Biochemist: A binder has to cover a protein's greasy side chains while leaving the polar groups among them with partners, whether water or its own atoms. How does that work for this STAS domain-containing protein from an unclassified Neptuniibacter?

The target sequence is: MMDANSVLAMPEELSIANVTEWQQKLGNYLNSVDSVVLDGAQLSRVDTAALQLLTAFCLKAQNLQKSVEWKNPSDSLVKTACQLGLEKTLSLKND

The starting design, an 87-residue minibinder, is: SKEEIEELRKLYEEIEENGDYSKESLERFVEVMEEAFTDKDAQAIIKKYKRLLLEPEEEEVKDEETLRELKKIIFEAFFKRMLKAAQ

Folding the sequences together gives this model.
């Protein structure tokens, strides 16, 4: 069975205002796919709560032995992750 | 100062060796870090890590193993980032 929705489109803002909603969406997505692909084309605003959520999500995917890949990560997301030393953990830096 | 960096290194090693990422241990580490790096830019970075380490959404991360790994990753990133700033 081919998973036609293997790419999850991230919102324009991921923040304290919507992390509870997105925790559920990310959790459901993680359970439904063999490998994670996050589309960051719209994602331009993240706060500390969003980084906690994304980091926890990537760790859960790692524990389930599921790879994580980003499509179109925004420069701001990458810059913020690099500033905090989380770029490798968030799969935002090539090995 | 050199003495403050030495204290930081010893505390980092103690936490890593024991695997004790409790709120108490992390609060102590953040306090020493705040004392060692007093400039405004460093304090702003420390504040971001403080939020990441000490204000997790417990209802959203209910798996204790995942929560511990989250704190470990952030704690290690924090130490490495601030030591680089000290050099």
């Amino acid at each position: 069975m081919m998973d036609a929705n293997s790419v999850l489109a991230m919102p324009e803002e991921l923040s304290i205002a919507n992390v509870t909603e997105w925790q559920q969406k990310l959790g459901n997505y993680l359970n439904s796919v063999d490998s994670v692909v996050l589309d960051g084309a719209q994602l331009s605003r993240v706060d500390t709560a969003a980084l906690q959520l994304l980091t926890a999500f990537c760790l859960k995917a790692q524990n389930l032995q599921k790879s994580v890949e980003w499509k179109n990560p925004s420069d701001s997301l990458v810059k913020t992750a690099c500033q905090l030393g989380l770029e490798k953990t968030l799969s935002l830096k090539n090995d | 100062s050199k003495e403050e960096i030495e204290e930081l290194r010893k505390l980092y090693e103690e936490i890593e060796e024991n695997g004790d990422y409790s709120k108490e241990s992390l609060e102590r580490f953040v306090e020493v870090m705040e004392e060692a790096f007093t400039d405004k830019d460093a304090q702003a970075i420390i504040k971001k890590y403080k939020r990441l380490l000490l204000e997790p959404e417990e209802e959203e991360v209910k798996d204790e193993e995942t929560l511990r790994e989250l704190k470990k990753i952030i704690f290690e990133a924090f130490f490495k980032r601030m030591l680089k700033a000290a050099q």

Structural biologist: We can follow it step by step, comparing each variant with the current lead, the best design so far. All structures and binding effects here are inferred by computation, not measured.

Biochemist: First, what comes of threonine in place of the binder's Ile74 and histidine in place of Arg81?

Structural biologist: The pair is predicted to be strongly deleterious. In the starting design, these helix 4 residues only graze the target's Leu86 and Gln83, respectively. The variant has no reliable bound structure, and such light contacts don't explain the loss.

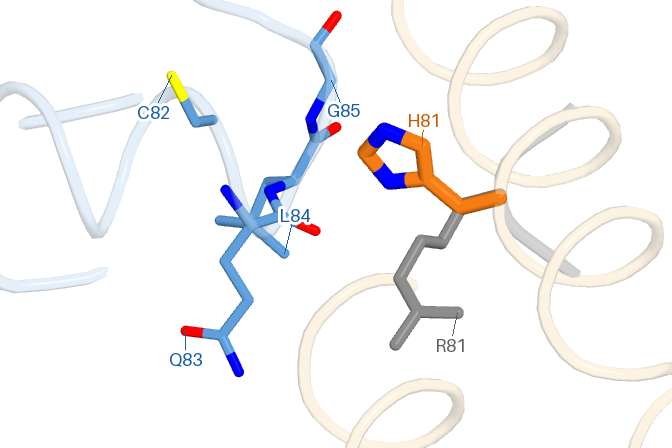
Histidine (orange) in place of Arg81 (gray), overlaid on the earlier pose near target Gln83 and Leu84 (blue). These views use one predicted model apiece and draw its polar contacts as dashes; only those that persist from model to model count as bonds in the text.

Biochemist: What about alanine in place of Arg51 and isoleucine in place of Leu70?

Structural biologist: That is predicted to be deleterious. Arg51 on helix 3 lies against target Thr48, and Leu70 on helix 4 against target Thr55 and Ala56. Isoleucine branches nearer the backbone and may fit less well, but the variant's placement is uncertain and either swap could be responsible.

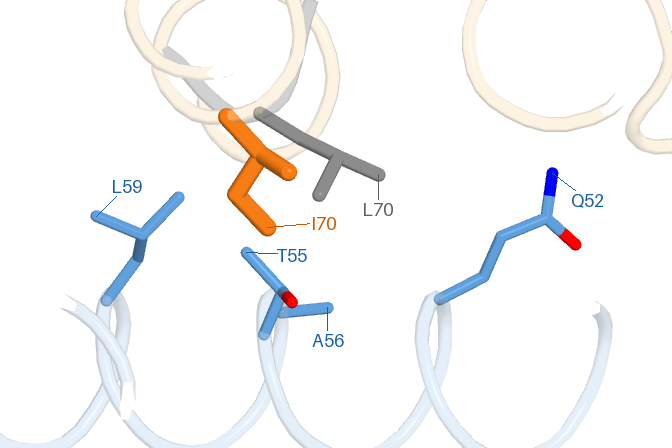
Isoleucine in place of Leu70, overlaid on the earlier pose near target Thr55 and Ala56.

Biochemist: And phenylalanine in place of Lys48, alone?

Structural biologist: In this background, it is predicted to be strongly deleterious. Lys48 on helix 3 rests against target Leu84. A rigid, uncharged ring may substitute poorly for a flexible chain with a charged tip, though no dependable complex shows how.

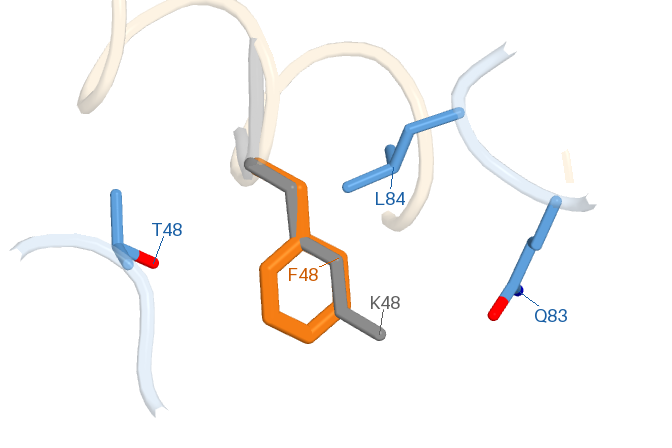
Phenylalanine in place of Lys48, overlaid on the earlier pose near target Thr48, Gln83 and Leu84.

Biochemist: How about glutamate in place of Lys10 and glutamine in place of Tyr49?

Structural biologist: The predicted effect is deleterious. Lys10 on helix 1 has no lasting contact with the target, whereas Tyr49 on helix 3 leans on target Leu84 and hydrogen-bonds to its backbone. Losing the tyrosine seems the likelier cause, though the new binding geometry is unclear.

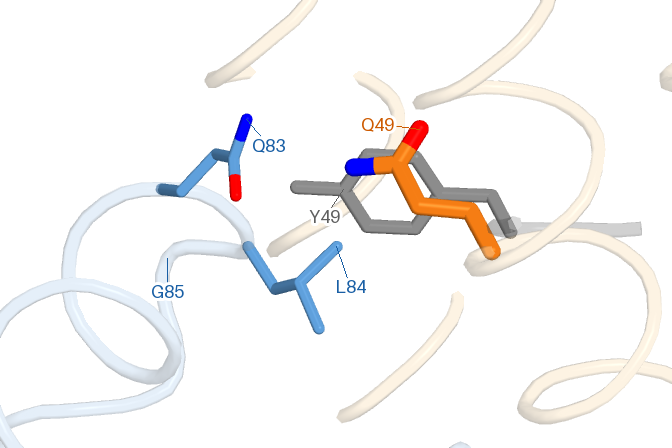
Glutamine in place of Tyr49, with target Gln83, Leu84 and Gly85.

Biochemist: What does aspartate in place of Glu60 do?

Structural biologist: It is predicted to be neutral, so it isn't kept. Glu60, in the loop between helices 3 and 4, hydrogen-bonds to target Thr20 and, through its backbone, Gln23. The shorter aspartate only brushes target Val19 and Gln23. New packing of binder Leu52 against target Leu84, and binder Leu70 against target Gln52, may compensate.

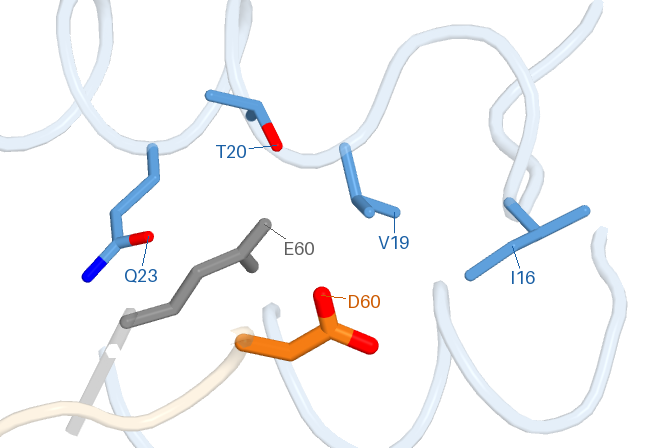
Aspartate in place of Glu60, with target Val19, Thr20 and Gln23.

Biochemist: Next is isoleucine in place of Tyr49, histidine in place of Glu55 and glutamine in place of Leu70.

Structural biologist: Together they are predicted to be strongly deleterious, with no trustworthy bound arrangement. The loop's Glu55 hardly meets target Gln52, so I suspect the other swaps: one removes tyrosine's ring and hydroxyl, and the other puts a polar amide where leucine covers target Thr55 and Ala56.

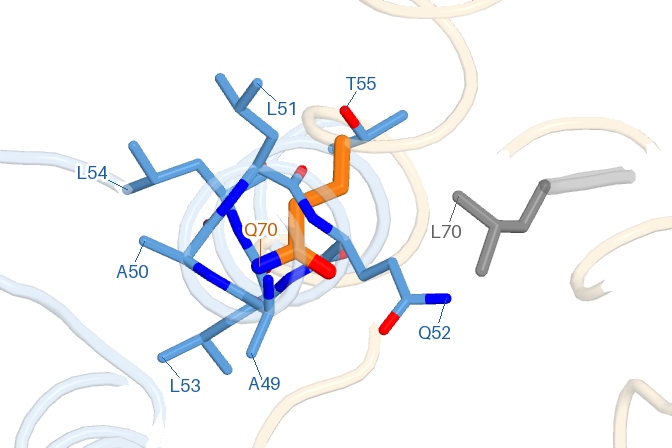
Glutamine in place of Leu70, overlaid on the earlier pose near target Gln52 and Thr55.

Biochemist: And serine in place of Arg51?

Structural biologist: The prediction is neutral, and the starting design remains the current lead. Serine still sits against target Thr48, although this position's backbone hydrogen bond to target Gln52 drops out. Arginine's length and charge appear dispensable.

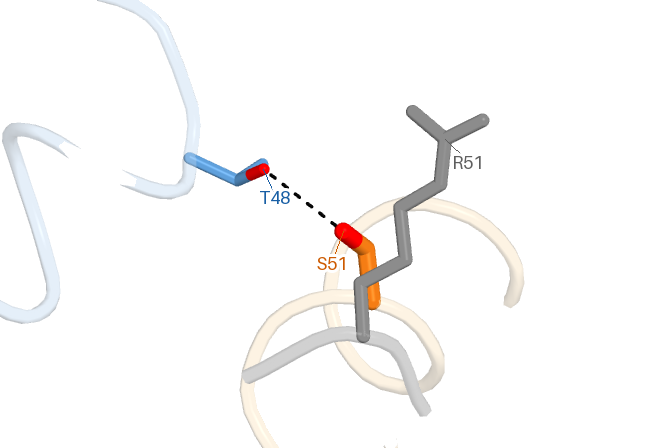
Serine in place of Arg51, beside target Thr48.

Biochemist: What about serine in place of Glu57 and threonine in place of Ile73?

Structural biologist: This step is predicted to be strongly beneficial, and both swaps enter the current lead. In the loop, serine skims target Gln52 just as glutamate does. On helix 4, isoleucine contacts target Leu59 and Thr89, while threonine keeps only Thr89. A smaller, more polar residue may suit that neighbor, or removing the loop charge may help; the contacts don't account for so large a gain.

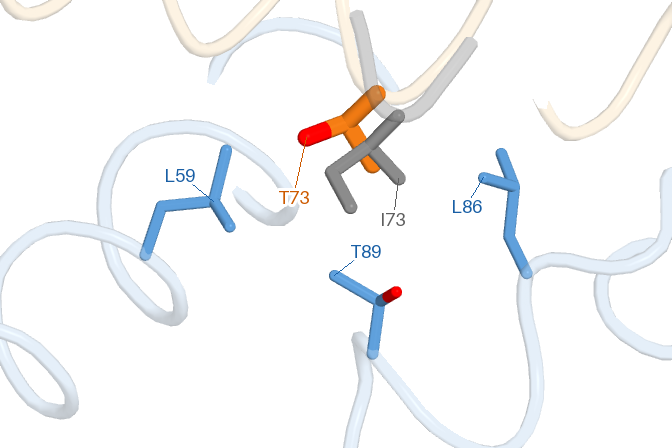
Threonine in place of Ile73, with target Leu59, Leu86 and Thr89.

Biochemist: From there, take tyrosine in place of Ile45, aspartate in place of Leu52 and phenylalanine in place of Thr66.

Structural biologist: That set is predicted to be strongly deleterious, leaving no convincing complex. Leu52 on helix 3 nestles against target Thr48, where a carboxylate could be costly to bury. The large rings might also crowd the interface, since Thr66 on helix 4 meets target Ala56 and Ile45 on helix 3 just reaches target Gln83.

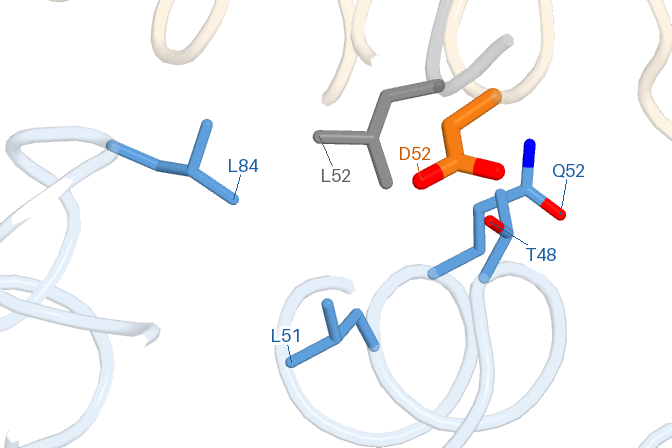
Aspartate in place of Leu52, overlaid on the earlier pose near target Thr48, Leu51 and Gln52.

Biochemist: How do phenylalanines in place of Tyr49 and Leu52 fare, with leucine in place of Val61?

Structural biologist: They are predicted to be strongly deleterious. Phe52 reaches further, adding target Leu51, Leu84 and Leu86, but Phe49, lacking the hydroxyl, loses the hydrogen bond and most contact with target Leu84. Binder Lys48 also loses its packing against that leucine, as does binder Leu70 against target Ala56. Loop position 61 stays marginal. The bulkier Phe52 may displace its neighbors, though no swap is isolated.

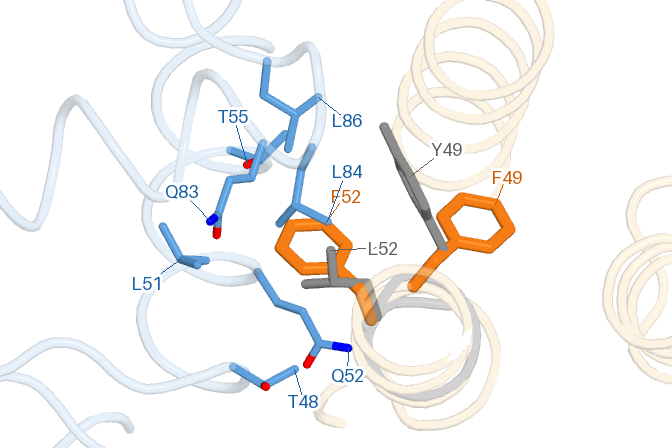
Phenylalanines in place of Leu52 and Tyr49, with target Thr48, Leu51, Gln52, Leu84 and Leu86.

Biochemist: And histidine in place of Tyr49, with tryptophan in place of Thr73?

Structural biologist: The prediction is strongly deleterious here too. Histidine may fall short of the target Leu84 backbone that tyrosine reaches, and tryptophan may be too large beside target Thr89. Without a reliable placement, both remain guesses.

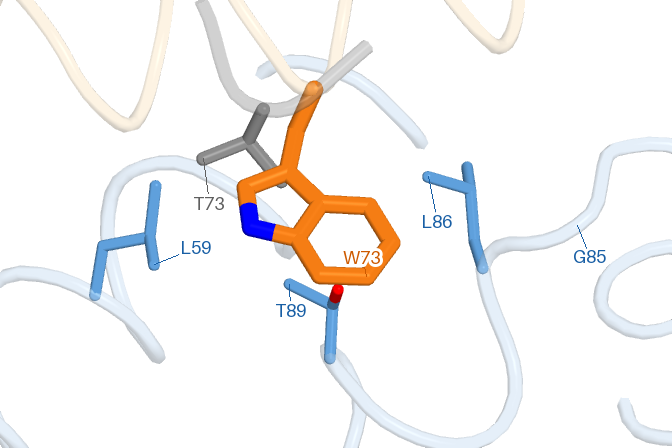
Tryptophan in place of Thr73, with target Leu59, Leu86 and Thr89.

Biochemist: What about lysine in place of Leu52?

Structural biologist: That swap alone is predicted to be strongly deleterious, and no clear binding mode remains. Leucine contacts target Thr48 while its backbone hydrogen-bonds to target Gln52. Together with the aspartate variant, this suggests that either charge is unwelcome so near the target's leucines.

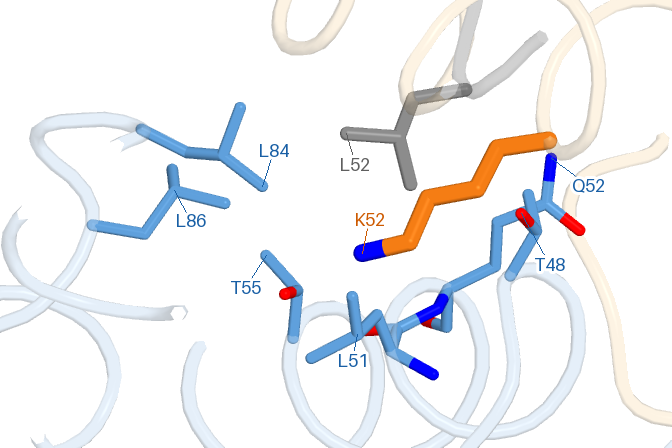
Lysine in place of Leu52, overlaid on the earlier pose near target Thr48, Leu51, Gln52 and Leu84.

Biochemist: Now isoleucine in place of Arg51, aspartate in place of Glu59 and serine in place of Arg81?

Structural biologist: The combination is predicted to be deleterious. Isoleucine firms up contact with target Thr48 and Gln52, which Arg51 only grazes in the current lead. But the loop's Glu59 hydrogen-bonds to target Thr20, and Arg81 to the backbone of target Gln83. Their shorter replacements lose those bonds, which may outweigh the gain.

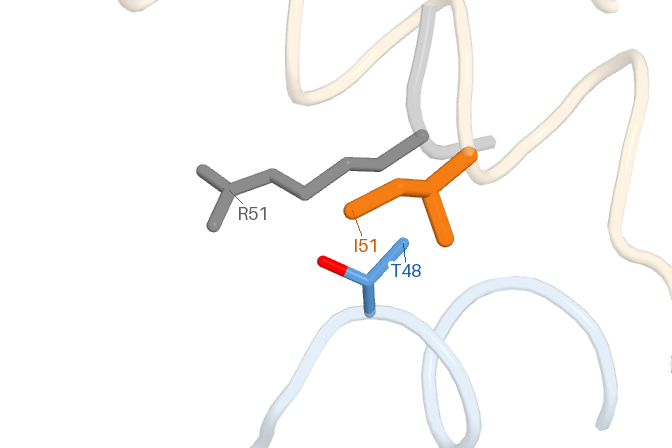
Isoleucine in place of Arg51, beside target Thr48.

Biochemist: What follows from methionine in place of Tyr49 and proline in place of Leu52?

Structural biologist: A strongly deleterious effect is predicted, with no settled complex. Methionine cannot reproduce tyrosine's hydrogen bond to target Leu84. Proline lacks a backbone amide hydrogen and could distort helix 3 where it engages target Thr48 and Gln52.

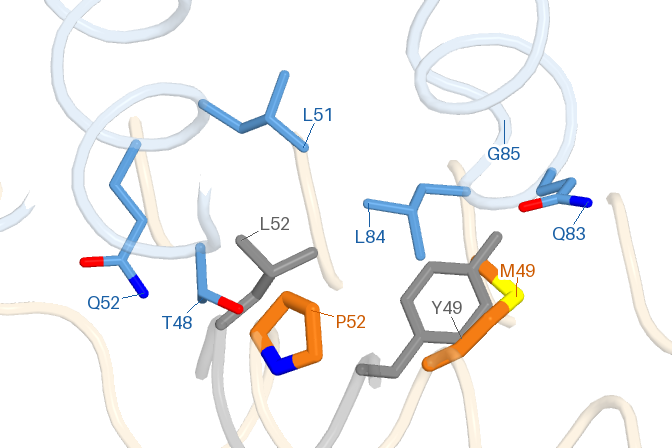
Proline in place of Leu52 and methionine in place of Tyr49, with target Thr48, Gln52 and Leu84.

Biochemist: And valines in place of Arg51 and Pro56, with histidine in place of Glu69?

Structural biologist: These are predicted to be neutral and aren't kept. Val51 gains packing against target Thr48 and a backbone hydrogen bond to target Gln52, which loop position 56 still only brushes. On helix 4, His69 retains glutamate's contact with target Leu59 but loses its hydrogen bond to target Asn63. Gain and loss may cancel.

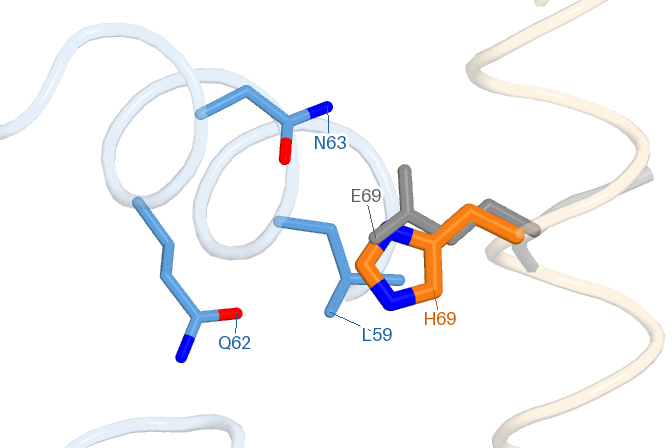
Histidine in place of Glu69, with target Leu59, Gln62 and Asn63.

Biochemist: How about phenylalanine in place of Lys48, alanine in place of Glu59 and valine in place of Glu60?

Structural biologist: The set is predicted to be beneficial and becomes the current lead. Where Glu60 lies against target Val19 and Ala49, valine meets target Val19, Gln52 and Leu53, with a backbone hydrogen bond to Gln23. A nonpolar side chain plausibly suits that greasy patch. Ala59 gives up the bond to target Thr20, while Phe48 trades a bond to target Gln83 for contact with target Thr48 and Leu51. No single swap can take the credit.

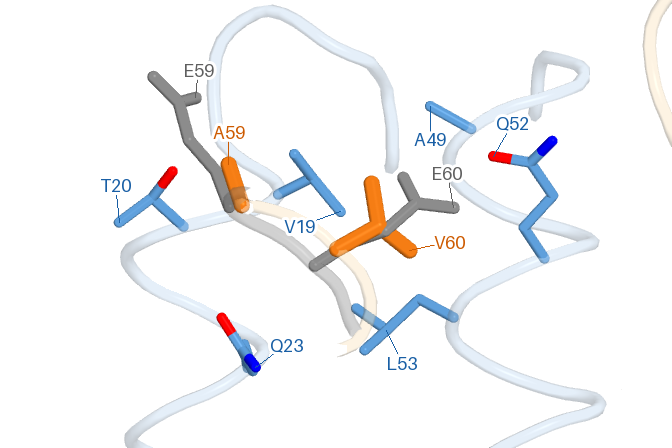
Valine in place of Glu60 and alanine in place of Glu59, with target Val19, Thr20, Gln23 and Leu53.

Biochemist: And lysine in place of Phe48, keeping the rest?

Structural biologist: The reversal is predicted to be beneficial and is kept. Lysine gives up target Thr48 and Leu51, but lies along target Gln83 and Leu84 and hydrogen-bonds to Gln83. Elsewhere, binder Leu52 gains contact with target Leu51, binder Thr73 reaches target Leu59, and binder Ser57 hydrogen-bonds to target Gln52. The previous gain therefore seems to come from the loop swaps, despite the phenylalanine.

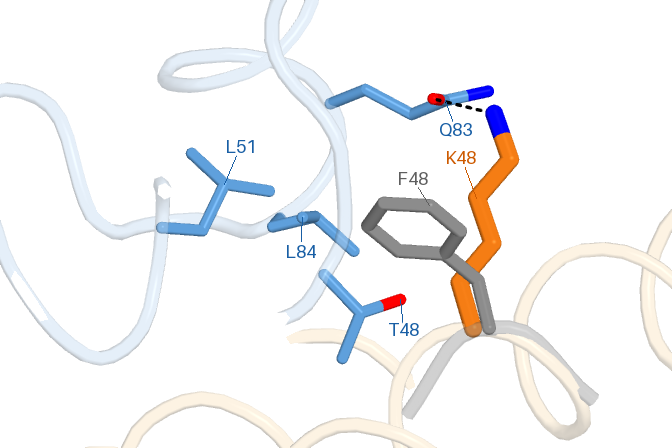
Lysine in place of Phe48, with target Thr48, Leu51, Gln83 and Leu84.

Biochemist: Which design is best overall?

Structural biologist: This last one, which is predicted to be far better than the start and has a confidently modelled interface. It carries serine in place of Glu57, alanine in place of Glu59, valine in place of Glu60 and threonine in place of Ile73.

Its sequence is: SKEEIEELRKLYEEIEENGDYSKESLERFVEVMEEAFTDKDAQAIIKKYKRLLLEPSEAVVKDEETLRELKKTIFEAFFKRMLKAAQ

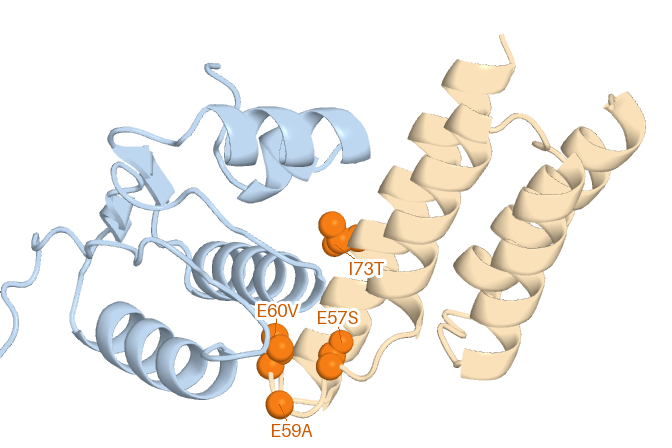
The final complex, with the target pale blue, the binder pale orange and side chains that differ from the start as orange spheres.

Biochemist: So what does this target want from a binder?

Structural biologist: On the binder's helix 3, the predictions favor Lys48 and Tyr49, which combine packing with hydrogen bonds at target Gln83 and Leu84, and the nonpolar Leu52 against target Thr48 and Leu51. Binder position 51 is more forgiving.

In the loop, they favor the small, uncharged Ser57, Ala59 and Val60, with valine covering the patch around target Val19 and Leu53, although none is assessed alone. On helix 4, the favored design sets Leu70 against target Thr55 and Ala56 and a compact Thr73 between target Leu59 and Thr89, while the long polar Glu69 and Arg81 reach target Asn63 and Gln83, respectively.

The predictions argue against charge at binder position 52 and phenylalanine at 48. Less directly, from combined swaps, they discourage replacing Tyr49, Leu70 or Arg81, putting proline or an aromatic ring at 52, and putting a bulky ring at 73.